# Mutations in an antibody Fv against a Bacillaceae flagellar protein

The target, a flagellar protein from Bacillaceae (residues unprefixed): MGEFVRNCRLCKEPMESSPFMMCPTCLIEGDRVRSFIRKHPLVSVEEISMSTNVDMEKVKNMVKLGLNNKHENKILK

The starting Fv (heavy and light chains prefixed H: and L:, each numbered sequentially): VH: QVQLVQSGAEVKKPGASVKVSCKGSGYNFIVYVLHWVRQAPGQRLEWIGEIYPGSGKTKYNQKFKGRVTLTVDISASTAYMELSSLRSEDTAVYYCARLLLIKLSETSLDIWGQGTLVTVSS VL: DVVMTQSPLSLPVTPGEPASISCRSSQSLLSDEGNNYLNWYLQKPGQSPQLLIYGASNRASGVPDRFSGSGSGTDFTLKISRVEAEDVGVYYCMQLFYPPWTFGQGTKVEIK

A model of the two together, with the target as the first chain:
């Protein structure tokens, strides 16, 4: 056990420090969301949340953090 | 040593509730999501849900939503699973397990509790 | 729910011989980022499951190199190059990409 506890930059839950500063659950969810967006080029945050089973606030935070910046322009606010 | 130690076996009647505990030791309890999984005799493993110990936030398999409640007591480094309205098909070994980031993007349930047998019989 | 299908369900083996277990998922577990969200577990008699393989092909810490995982997308394989007596138990594949997380039926490996 290390003394390097951080907060996940996406969900804010306590986590072990890691290079991405994202907890394991959020890494999976991020990958799931990115995969959905690549297949659906014009989607809303609500559409992403419902289709990926990721909380809407978390999806909003993914957009703010720049999920592979090339896809940000395809997300309807 | 990192381990999850669960409460002992339970025998219940249909319609009752059961609460299984899972105490973590040897690691920082609040930084790992805990999952609950069960295994009925001769059946496959079945995911029940997960809990974030830091906030108490939960997610449930819809199959169990409405009957299962996951909680934590941070000061005791202990998670609890309560299953209500028990039926005979709920007879199973119930496990807690922690979710670990093994590599930069690879995750898995690395440490499992020893299991708790819950028997539901008339 | 993603359905995970293992074959065979029962696998009697002679010590020192190879064994191979198949796992098929009803949906692709390969993300657009190239990650395969497939784990393998061994449940030895009377014990809780132990992680063997994560990310389809990576051995967990302490797992002997006679265990290997391969495959991608919907078809995955666990191989034991030379089965030992301590390898008996039930092997499960598990997907970790689409909630709810789901497991295969299990493959019981036993010495014949």
């Amino acid at each position: 056990m290390g003394e390097f506890v951080r907060n996940c930059r996406l969900c804010k839950e306590p986590m072990e420090s890691s290079p991405f500063m994202m907890c394991p659950t959020c890494l999976i969810e991020g990958d799931r969301v990115r995969s959905f967006i690549r297949k659906h080029p014009l989607v809303s945050v609500e559409e992403i949340s419902m289709s990926t089973n990721v909380d809407m606030e978390k999806v909003k935070n993914m957009v703010k953090l720049g999920l592979n910046n090339k896809h940000e322009n395809k997300i309807l606010k | 040593q990192v381990q999850l130690v669960q409460s002992g076996a339970e025998v219940k009647k249909p319609g009752a509730s059961v609460k299984v505990s899972c105490k973590g030791s040897g690691y920082n309890f609040i930084v790992y999501v805990l999952h609950w999984v069960r295994q009925a005799p001769g059946q496959r493993l079945e995911w029940i849900g997960e809990i974030y110990p830091g906030s108490g936030k939960t997610k449930y398999n819809q199959k169990f939503k409405g009957r299962v409640t996951l909680t934590v007591d941070i000061s005791a480094s202990t998670a609890y699973m309560e299953l209500s309205s028990l039926r005979s098909e709920d007879t199973a070994v119930y496990y807690c397990a922690r979710l670990l980031l093994i590599k930069l993007s690879e995750t898995s349930l690395d440490i499992w509790g020893q299991g708790t047998l819950v028997t539901v019989s008339s | 729910d993603v359905v995970m299908t293992q074959s065979p369900l029962s696998l009697p083996v002679t010590p020192g011989e190879p064994a191979s277990i198949s796992c098929r998922s009803s949906q692709s577990l390969l993300s657009d980022e190239g990650n395969n969200y497939l784990n393998w577990y061994l449940q030895k008699p009377g014990q809780s499951p132990q992680l063997l393989i994560y990310g389809a092909s990576n051995r967990a810490s302490g797992v002997p190199d006679r265990f290997s995982g391969s495959g991608s997308g919907t078809d995955f394989t666990l191989k034991i190059s030379r089965v030992e007596a301590e390898d008996v138990g039930v092997y499960y594949c598990m997907q970790l990409f689409y909630p709810p997380w789901t497991f295969g039926q299990g493959t019981k490996v036993e010495i014949k």

All structures and binding outcomes here are predictions drawn from modeled interfaces, and none was measured.

## Design 1: H:L99W/L:F97V

The pair H:L99W/L:F97V was predicted to diminish binding sharply, and the starting Fv remained the parent. In that parent, H:Leu99 of CDR-H3 rested on Pro24, while L:Phe97 of CDR-L3 lay against Asp31 and Arg32, with a backbone hydrogen bond to the latter. The mutant could not be placed reliably on the target. Tryptophan may have crowded Pro24, or valine may have covered too little of the helix.

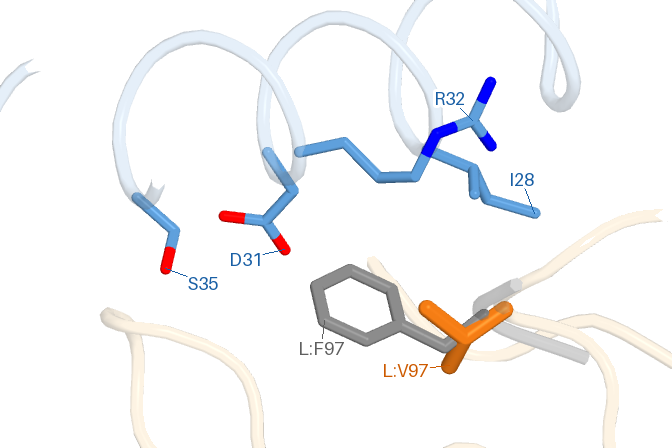
L:F97V beside target Ile28, Asp31, Arg32 and Ser35, with the old side chain gray, the new one orange and the target residues blue. Here and below, any dashes link polar atoms that lie close in one sampled model; the text follows the consensus of the predictions, so the two can differ.

## Design 2: H:G26Y/L:S31D/L:L96V

By the model, H:G26Y/L:S31D/L:L96V was far less likely to bind. In the parent, L:Ser31 of CDR-L1 hydrogen-bonded to target Asp31, L:Leu96 only grazed Ile28, and H:Gly26 had no consistent partner. No dependable complex emerged for the mutant. Replacing a hydroxyl with a carboxylate next to an acid plausibly caused repulsion, although this mutation was not isolated.

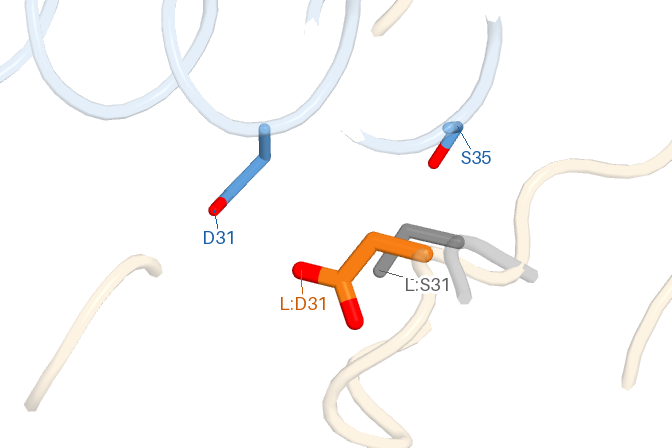
L:S31D with target Asp31 and Ser35.

## Design 3: H:I30K/H:L104I/L:L96P

Predicted binding was essentially unchanged by H:I30K/H:L104I/L:L96P, so the parent was kept. H:Lys30 leaned on Pro14 as isoleucine had, presumably through its aliphatic stem. In CDR-H3, H:Leu104 had covered Pro19 and Phe20 of a target loop, whereas H:Ile104 reached only Phe20. L:Pro96 stayed at the fringe of Ile28. Elsewhere, L:Phe97 gained contact with Ile28 and H:Lys59 approached the like-charged Arg32, so small gains and losses may have canceled.

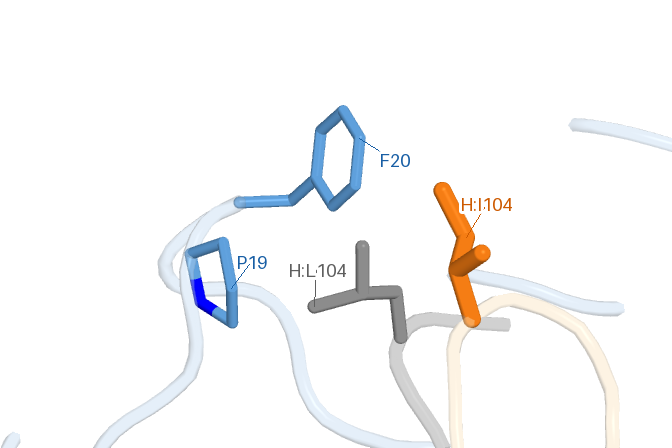
H:L104I next to target Pro19 and Phe20.

## Design 4: H:G54N/H:S55H/H:K57R

The calculation neither favored nor disfavored H:G54N/H:S55H/H:K57R, and these CDR-H2 mutations were not retained. H:Asn54 settled against Pro14, which glycine had scarcely reached. H:His55 touched and hydrogen-bonded to Glu13 but lacked the backbone bond seen with serine. H:Arg57 formed a salt bridge with Glu13 in place of the lysine's bridge to Asp55, apparently trading one acidic partner for another without net benefit.

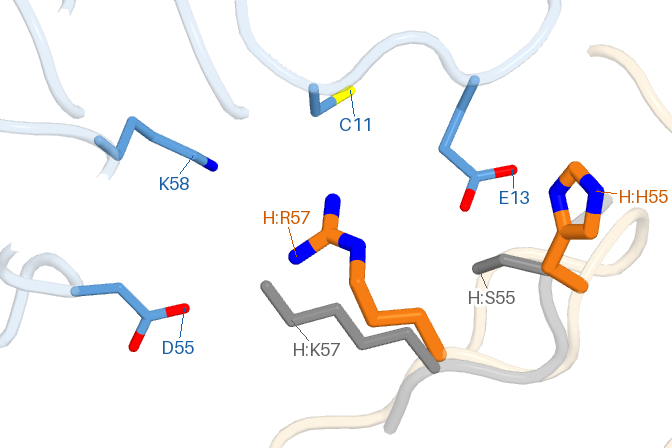
H:K57R and H:S55H among target Cys11, Glu13, Asp55 and Lys58.

## Design 5: H:Y52R/L:L96F

With H:Y52R/L:L96F, affinity was expected to stay about level, and the parent stood. H:Tyr52 of CDR-H2 had spanned Glu13 and Thr25. Arginine kept only the Glu13 contact and brought its charge near target Lys58. Meanwhile, L:Phe96 made fuller contact with Ile28 than leucine had, and H:Val31 reached Glu16, which may have offset a cost of the arginine.

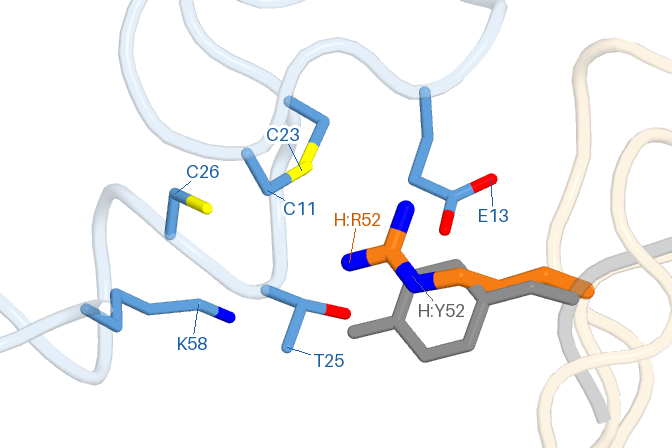
H:Y52R with nearby target residues, including Glu13, Thr25 and Lys58.

## Design 6: H:I30K/H:V31Y/L:F97Y

The combination H:I30K/H:V31Y/L:F97Y was expected to reduce affinity and was set aside. In CDR-H1, H:Lys30 still met Pro14, and H:Tyr31 added Glu16 to the valine's contacts with Val5, Pro14 and Met15. L:Tyr97 held on to Arg32 and gained a hydrogen bond to Ser35, but left Asp31. Because H:I30K had been part of a neutral design, the tyrosines were the likelier causes, despite their new contacts.

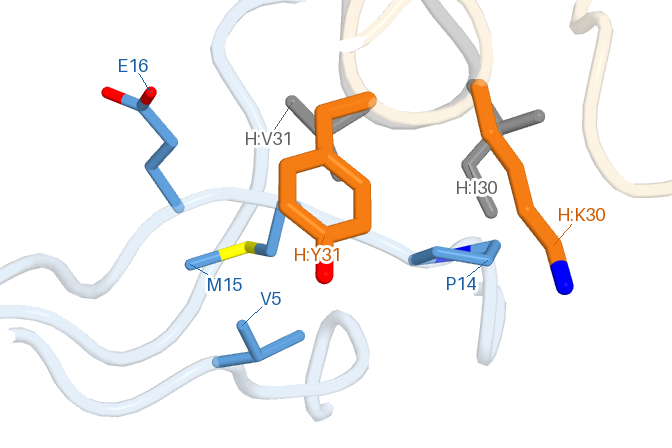
H:V31Y and H:I30K alongside target Val5, Pro14, Met15 and Glu16.

## Design 7: L:D32S/L:L96N

The pair L:D32S/L:L96N was predicted to boost binding, and this design became the parent. L:Asp32 of CDR-L1 had lain against Ser35 and Arg38, with a backbone hydrogen bond to the first and a salt bridge to the second. Serine gave up the bridge but kept the other contacts, adding a hydrogen bond to Ser35 and a backbone bond to Arg38. L:Asn96 merely brushed Ile28, as leucine had, and H:Lys59 drew near Arg32. A small, neutral hydroxyl may have fitted this helix better than a carboxylate, though the two mutations were not separated.

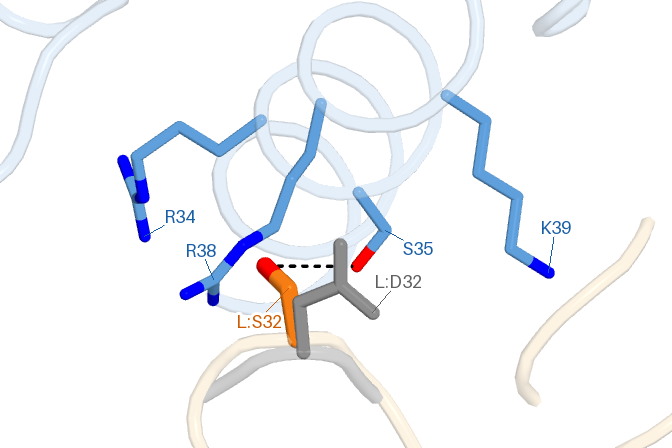
L:D32S with target Arg34, Ser35, Arg38 and Lys39.

## Design 8: H:R98K/L:S31K

H:R98K/L:S31K was strongly disfavored by the calculation, and the parent was unchanged. The mutant's position on the target was uncertain. Lysine might have been thought to pair with target Asp31, yet it removed the short hydroxyl through which L:Ser31 bonded there. Together with design 2, this suggested that size and geometry mattered more than charge. H:Arg98 had no lasting target contact but could have supported the shape of CDR-H3.

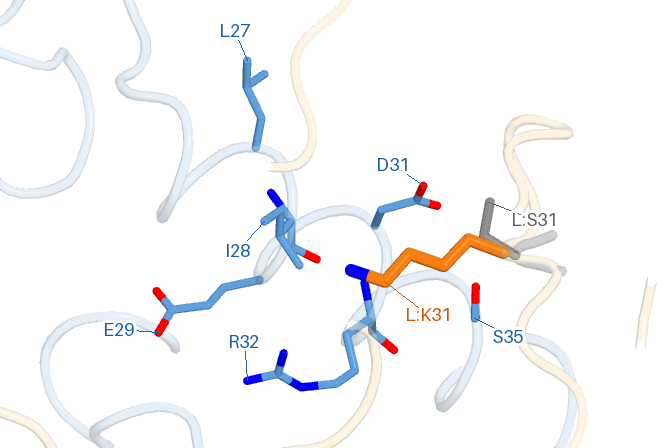
L:S31K laid onto the parent's pose, with target residues including Ile28, Asp31, Arg32 and Ser35.

## Design 9: H:L101Y/H:L104Q/L:S31F

Introducing H:L101Y/H:L104Q/L:S31F was expected to hurt considerably, and none was kept. H:Leu101 had sat on Pro24 and Leu27, whereas tyrosine retained Leu27 but exchanged Pro24 for Ser18 and Pro19. H:Gln104 stayed on Phe20, offering the ring a more polar partner than leucine. L:Phe31 touched target Asp31 without a hydrogen bond, and neighboring L:Ser32 lost its hold on Ser35. Both the nonpolar patch and the polar network thus appeared to suffer.

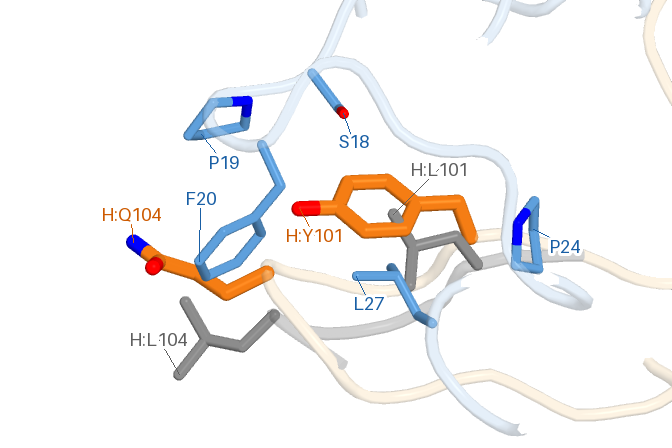
H:L101Y and H:L104Q near target Ser18, Pro19, Phe20, Pro24 and Leu27.

## Design 10: H:V31A/H:Y52F/H:T107V

By the model, H:V31A/H:Y52F/H:T107V was more likely to bind, and all three mutations passed into the parent. H:Ala31 kept Met15 but no longer reached Val5 or Pro14. H:Phe52 preserved the contacts with Glu13 and Thr25, and H:Val107 of CDR-H3 those with Pro24 and Ile28. No added contact explained the gain. Two of the mutations removed a hydroxyl while conserving shape, which may have made burial at the interface less costly.

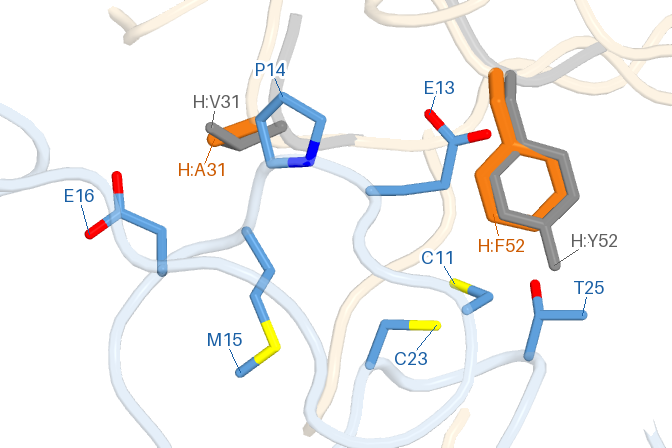
H:Y52F and H:V31A with target residues including Glu13, Pro14, Met15 and Thr25.

## Design 11: H:F52R/L:F97K

H:F52R/L:F97K was expected to reduce affinity greatly and was dropped. H:Arg52 retained Glu13 and Thr25 but again lay close to target Lys58. L:Lys97 stayed on Arg32 and bonded to Ser35 while losing Asp31. In CDR-L1, L:Ser31 lost its bond to Asp31, and L:Ser32 switched its bonds from Ser35 to Asp31. Since H:Arg52 had been tolerated in design 5, albeit in another background, suspicion fell more on the lysine and the rearranged network.

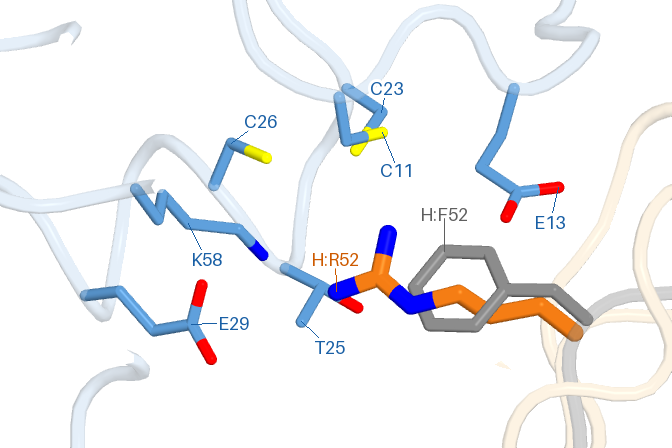
H:F52R amid target residues including Glu13, Thr25, Glu29 and Lys58.

## Design 12: H:N28Y/H:L99G/L:P99I

For H:N28Y/H:L99G/L:P99I, the prediction was severely diminished binding, and the parent was retained. H:Asn28 had only skimmed Val5, whereas H:Leu99 lay on Pro24 and L:Pro99 on Arg32. With no trustworthy arrangement for the mutant, explanations remained tentative. Glycine would have removed a nonpolar contact and loosened CDR-H3, and losing proline could have reshaped CDR-L3.

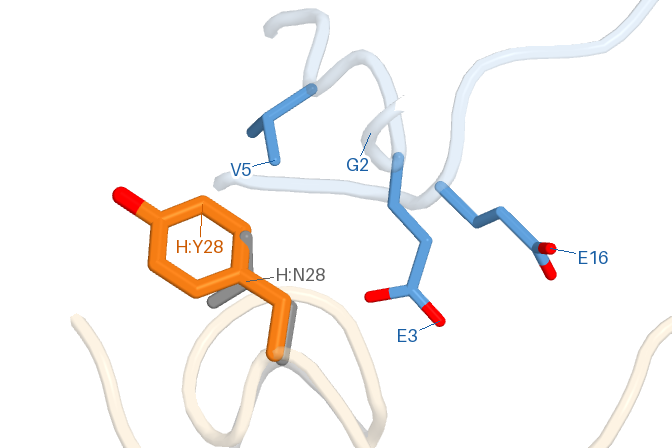
H:N28Y with target Gly2, Glu3, Val5 and Glu16.

## Design 13: H:L99H/L:F97W

The mutations H:L99H/L:F97W were disfavored by the calculation and were not carried forward. H:His99 still met Pro24. L:Trp97 kept the phenylalanine's contacts and extended to Ile28 and Ser35, while H:Asn28 closed on Val5. These contacts did not account for the decline. One possibility was that polar histidine suited the proline ring less well than leucine did.

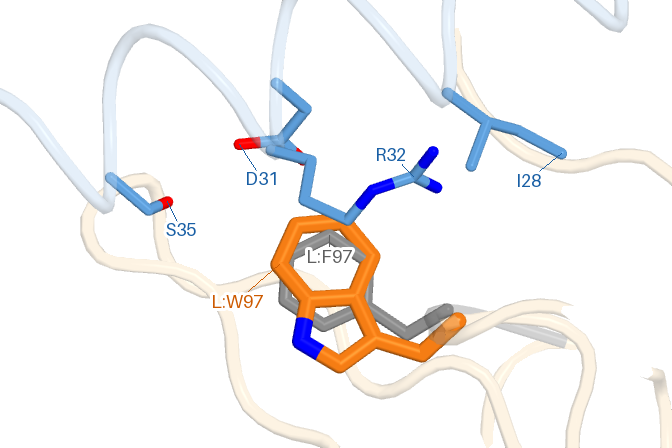
L:F97W beside target Ile28, Asp31, Arg32 and Ser35.

## Design 14: H:V33A/H:S108A

H:V33A/H:S108A was expected to enhance affinity, making this design the parent. H:Val33 of CDR-H1 had made only glancing contact with Thr25, and H:Ser108 of CDR-H3 had no regular target partner. Neither alanine engaged the target consistently, but H:Glu50 acquired a hydrogen bond to Thr25. The benefit was therefore probably indirect, perhaps from room opened around Thr25 or from a subtle adjustment of CDR-H3.

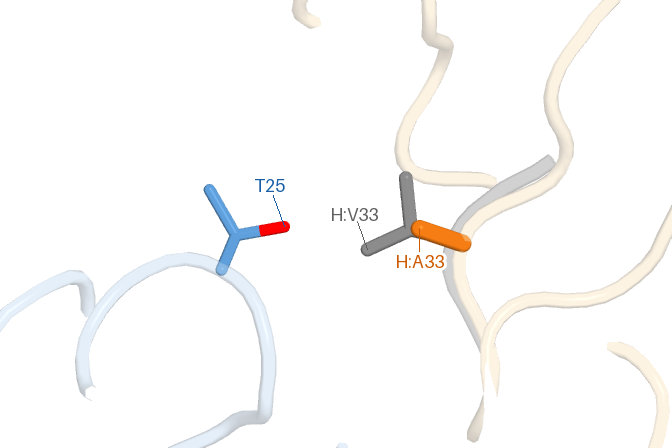
H:V33A near target Thr25.

## Design 15: H:Y32R/H:V107W

An Fv carrying H:Y32R/H:V107W was much less likely to bind, by the model, and did not replace the parent. H:Tyr32 had rested against Glu16, and H:Val107 against Pro24 and Ile28. The mutant yielded no convincing complex, so there was no evidence that arginine paired with Glu16. Tryptophan may have been too large for a site that had accommodated threonine and valine.

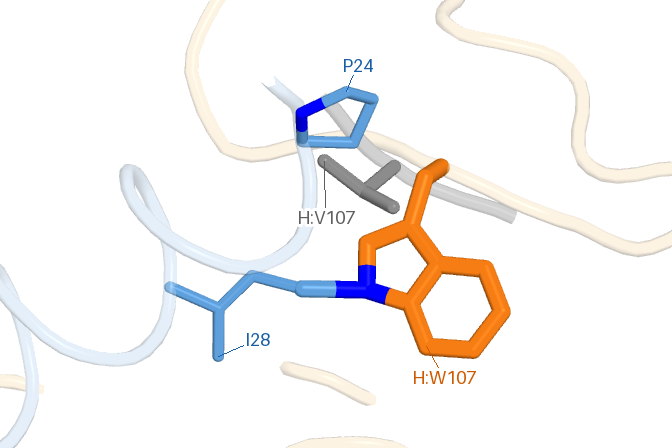
H:V107W with target Pro24 and Ile28.

## Design 16: H:A31Y/L:E33Y/L:F97Y

Three tyrosine mutations, H:A31Y/L:E33Y/L:F97Y, were expected to hurt and were left behind. L:Glu33 had formed a salt bridge with Arg34 while sitting near the like-charged Asp31. Tyrosine removed both charge interactions and simply leaned on Arg34. H:Tyr31 added Pro14 to the alanine's Met15 and Glu16 contacts, and L:Tyr97 again traded Asp31 for a bond to Ser35. H:Lys57 lost its bridge to Asp55, and L:Ser32 a hydrogen bond to Ser35. These polar losses may have outweighed the gains.

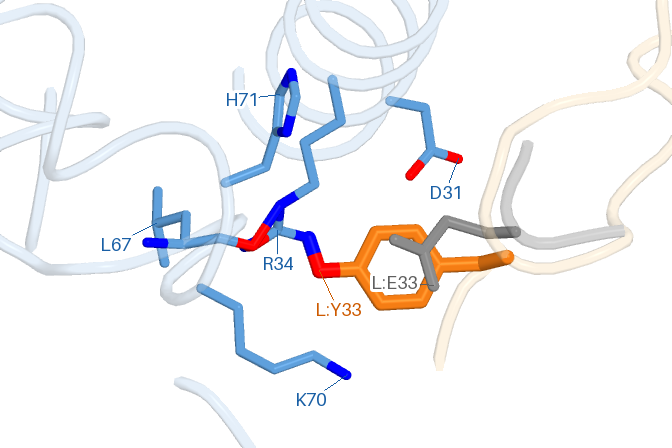
L:E33Y with target residues including Asp31, Arg34 and Lys70.

## Design 17: H:A31F/H:F52Y

H:A31F/H:F52Y was predicted to diminish binding markedly, leaving the parent in place. H:Phe31 spread beyond Met15 and Glu16 to Val5 and Pro14. The restored H:Tyr52 added contact with Cys23 and hydrogen bonds to Thr25, and H:Leu101 reached Phe20. However, H:Tyr32 parted from Glu16, H:Lys57 from Asp55, and H:Leu104 from Pro19. A ring in place of H:Ala31 may have shifted the heavy chain's seating, consistent with the declines in designs 6 and 16, although it was never tested alone.

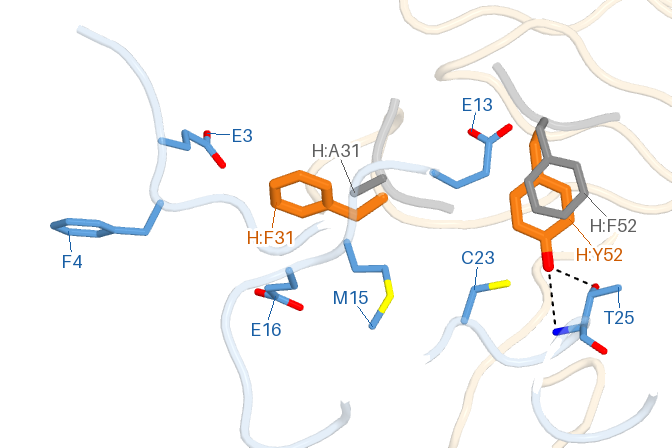
H:A31F and H:F52Y with target residues including Glu13, Met15, Glu16, Cys23 and Thr25.

## The resulting Fv: H:V31A/H:V33A/H:Y52F/H:T107V/H:S108A/L:D32S/L:L96N

Design 14, which included the mutations of designs 7 and 10, was the best overall. By the model, it was far more likely to bind than the starting Fv, and its interface was predicted with confidence.

Its sequence: VH: QVQLVQSGAEVKKPGASVKVSCKGSGYNFIAYALHWVRQAPGQRLEWIGEIFPGSGKTKYNQKFKGRVTLTVDISASTAYMELSSLRSEDTAVYYCARLLLIKLSEVALDIWGQGTLVTVSS VL: DVVMTQSPLSLPVTPGEPASISCRSSQSLLSSEGNNYLNWYLQKPGQSPQLLIYGASNRASGVPDRFSGSGSGTDFTLKISRVEAEDVGVYYCMQNFYPPWTFGQGTKVEIK

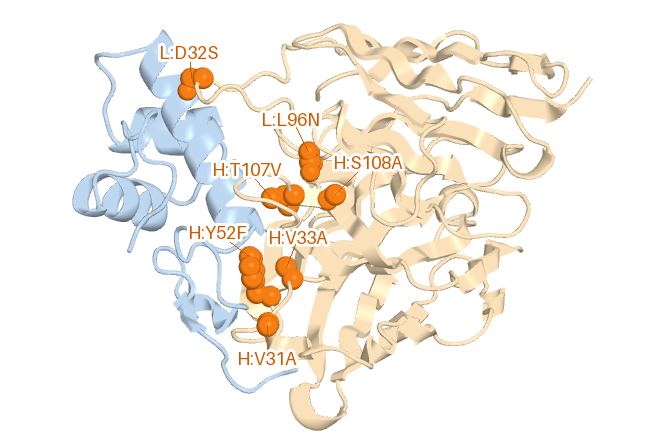
The whole final complex, with the target pale blue, the binder pale orange and the side chains that differ from the start as orange spheres.

## What the predictions favored

On the target's nonpolar patch of Pro19, Phe20, Pro24, Leu27 and Ile28, the predictions favored moderately sized aliphatic side chains: H:Leu99, H:Leu101, H:Leu104 and H:Val107. Along the helical stretch from Asp31 to Arg38, they favored small, neutral hydrogen-bonding residues, L:Ser31 and L:Ser32. These were supported by L:Asn35 and L:Tyr37 on Asp31, L:Glu33 on Arg34, and L:Phe97, L:Tyr98 and L:Pro99 on Arg32.

Near Glu13 to Glu16 and Thr25, the preferred combination was small H:Ala31 and H:Ala33 with a plain aromatic H:Phe52. H:Glu50 and H:Ser55 supplied hydrogen bonds, while H:Lys57 and H:Lys59 formed salt bridges to Asp55 and Glu29.

The calculation disfavored every design that replaced H:Leu99, L:Ser31 or L:Phe97, or placed an aromatic ring at H:31 or H:107, although these mutations always came with others. Extra contact from a larger side chain was a poor guide, and the predicted gains came with side chains of similar or smaller size.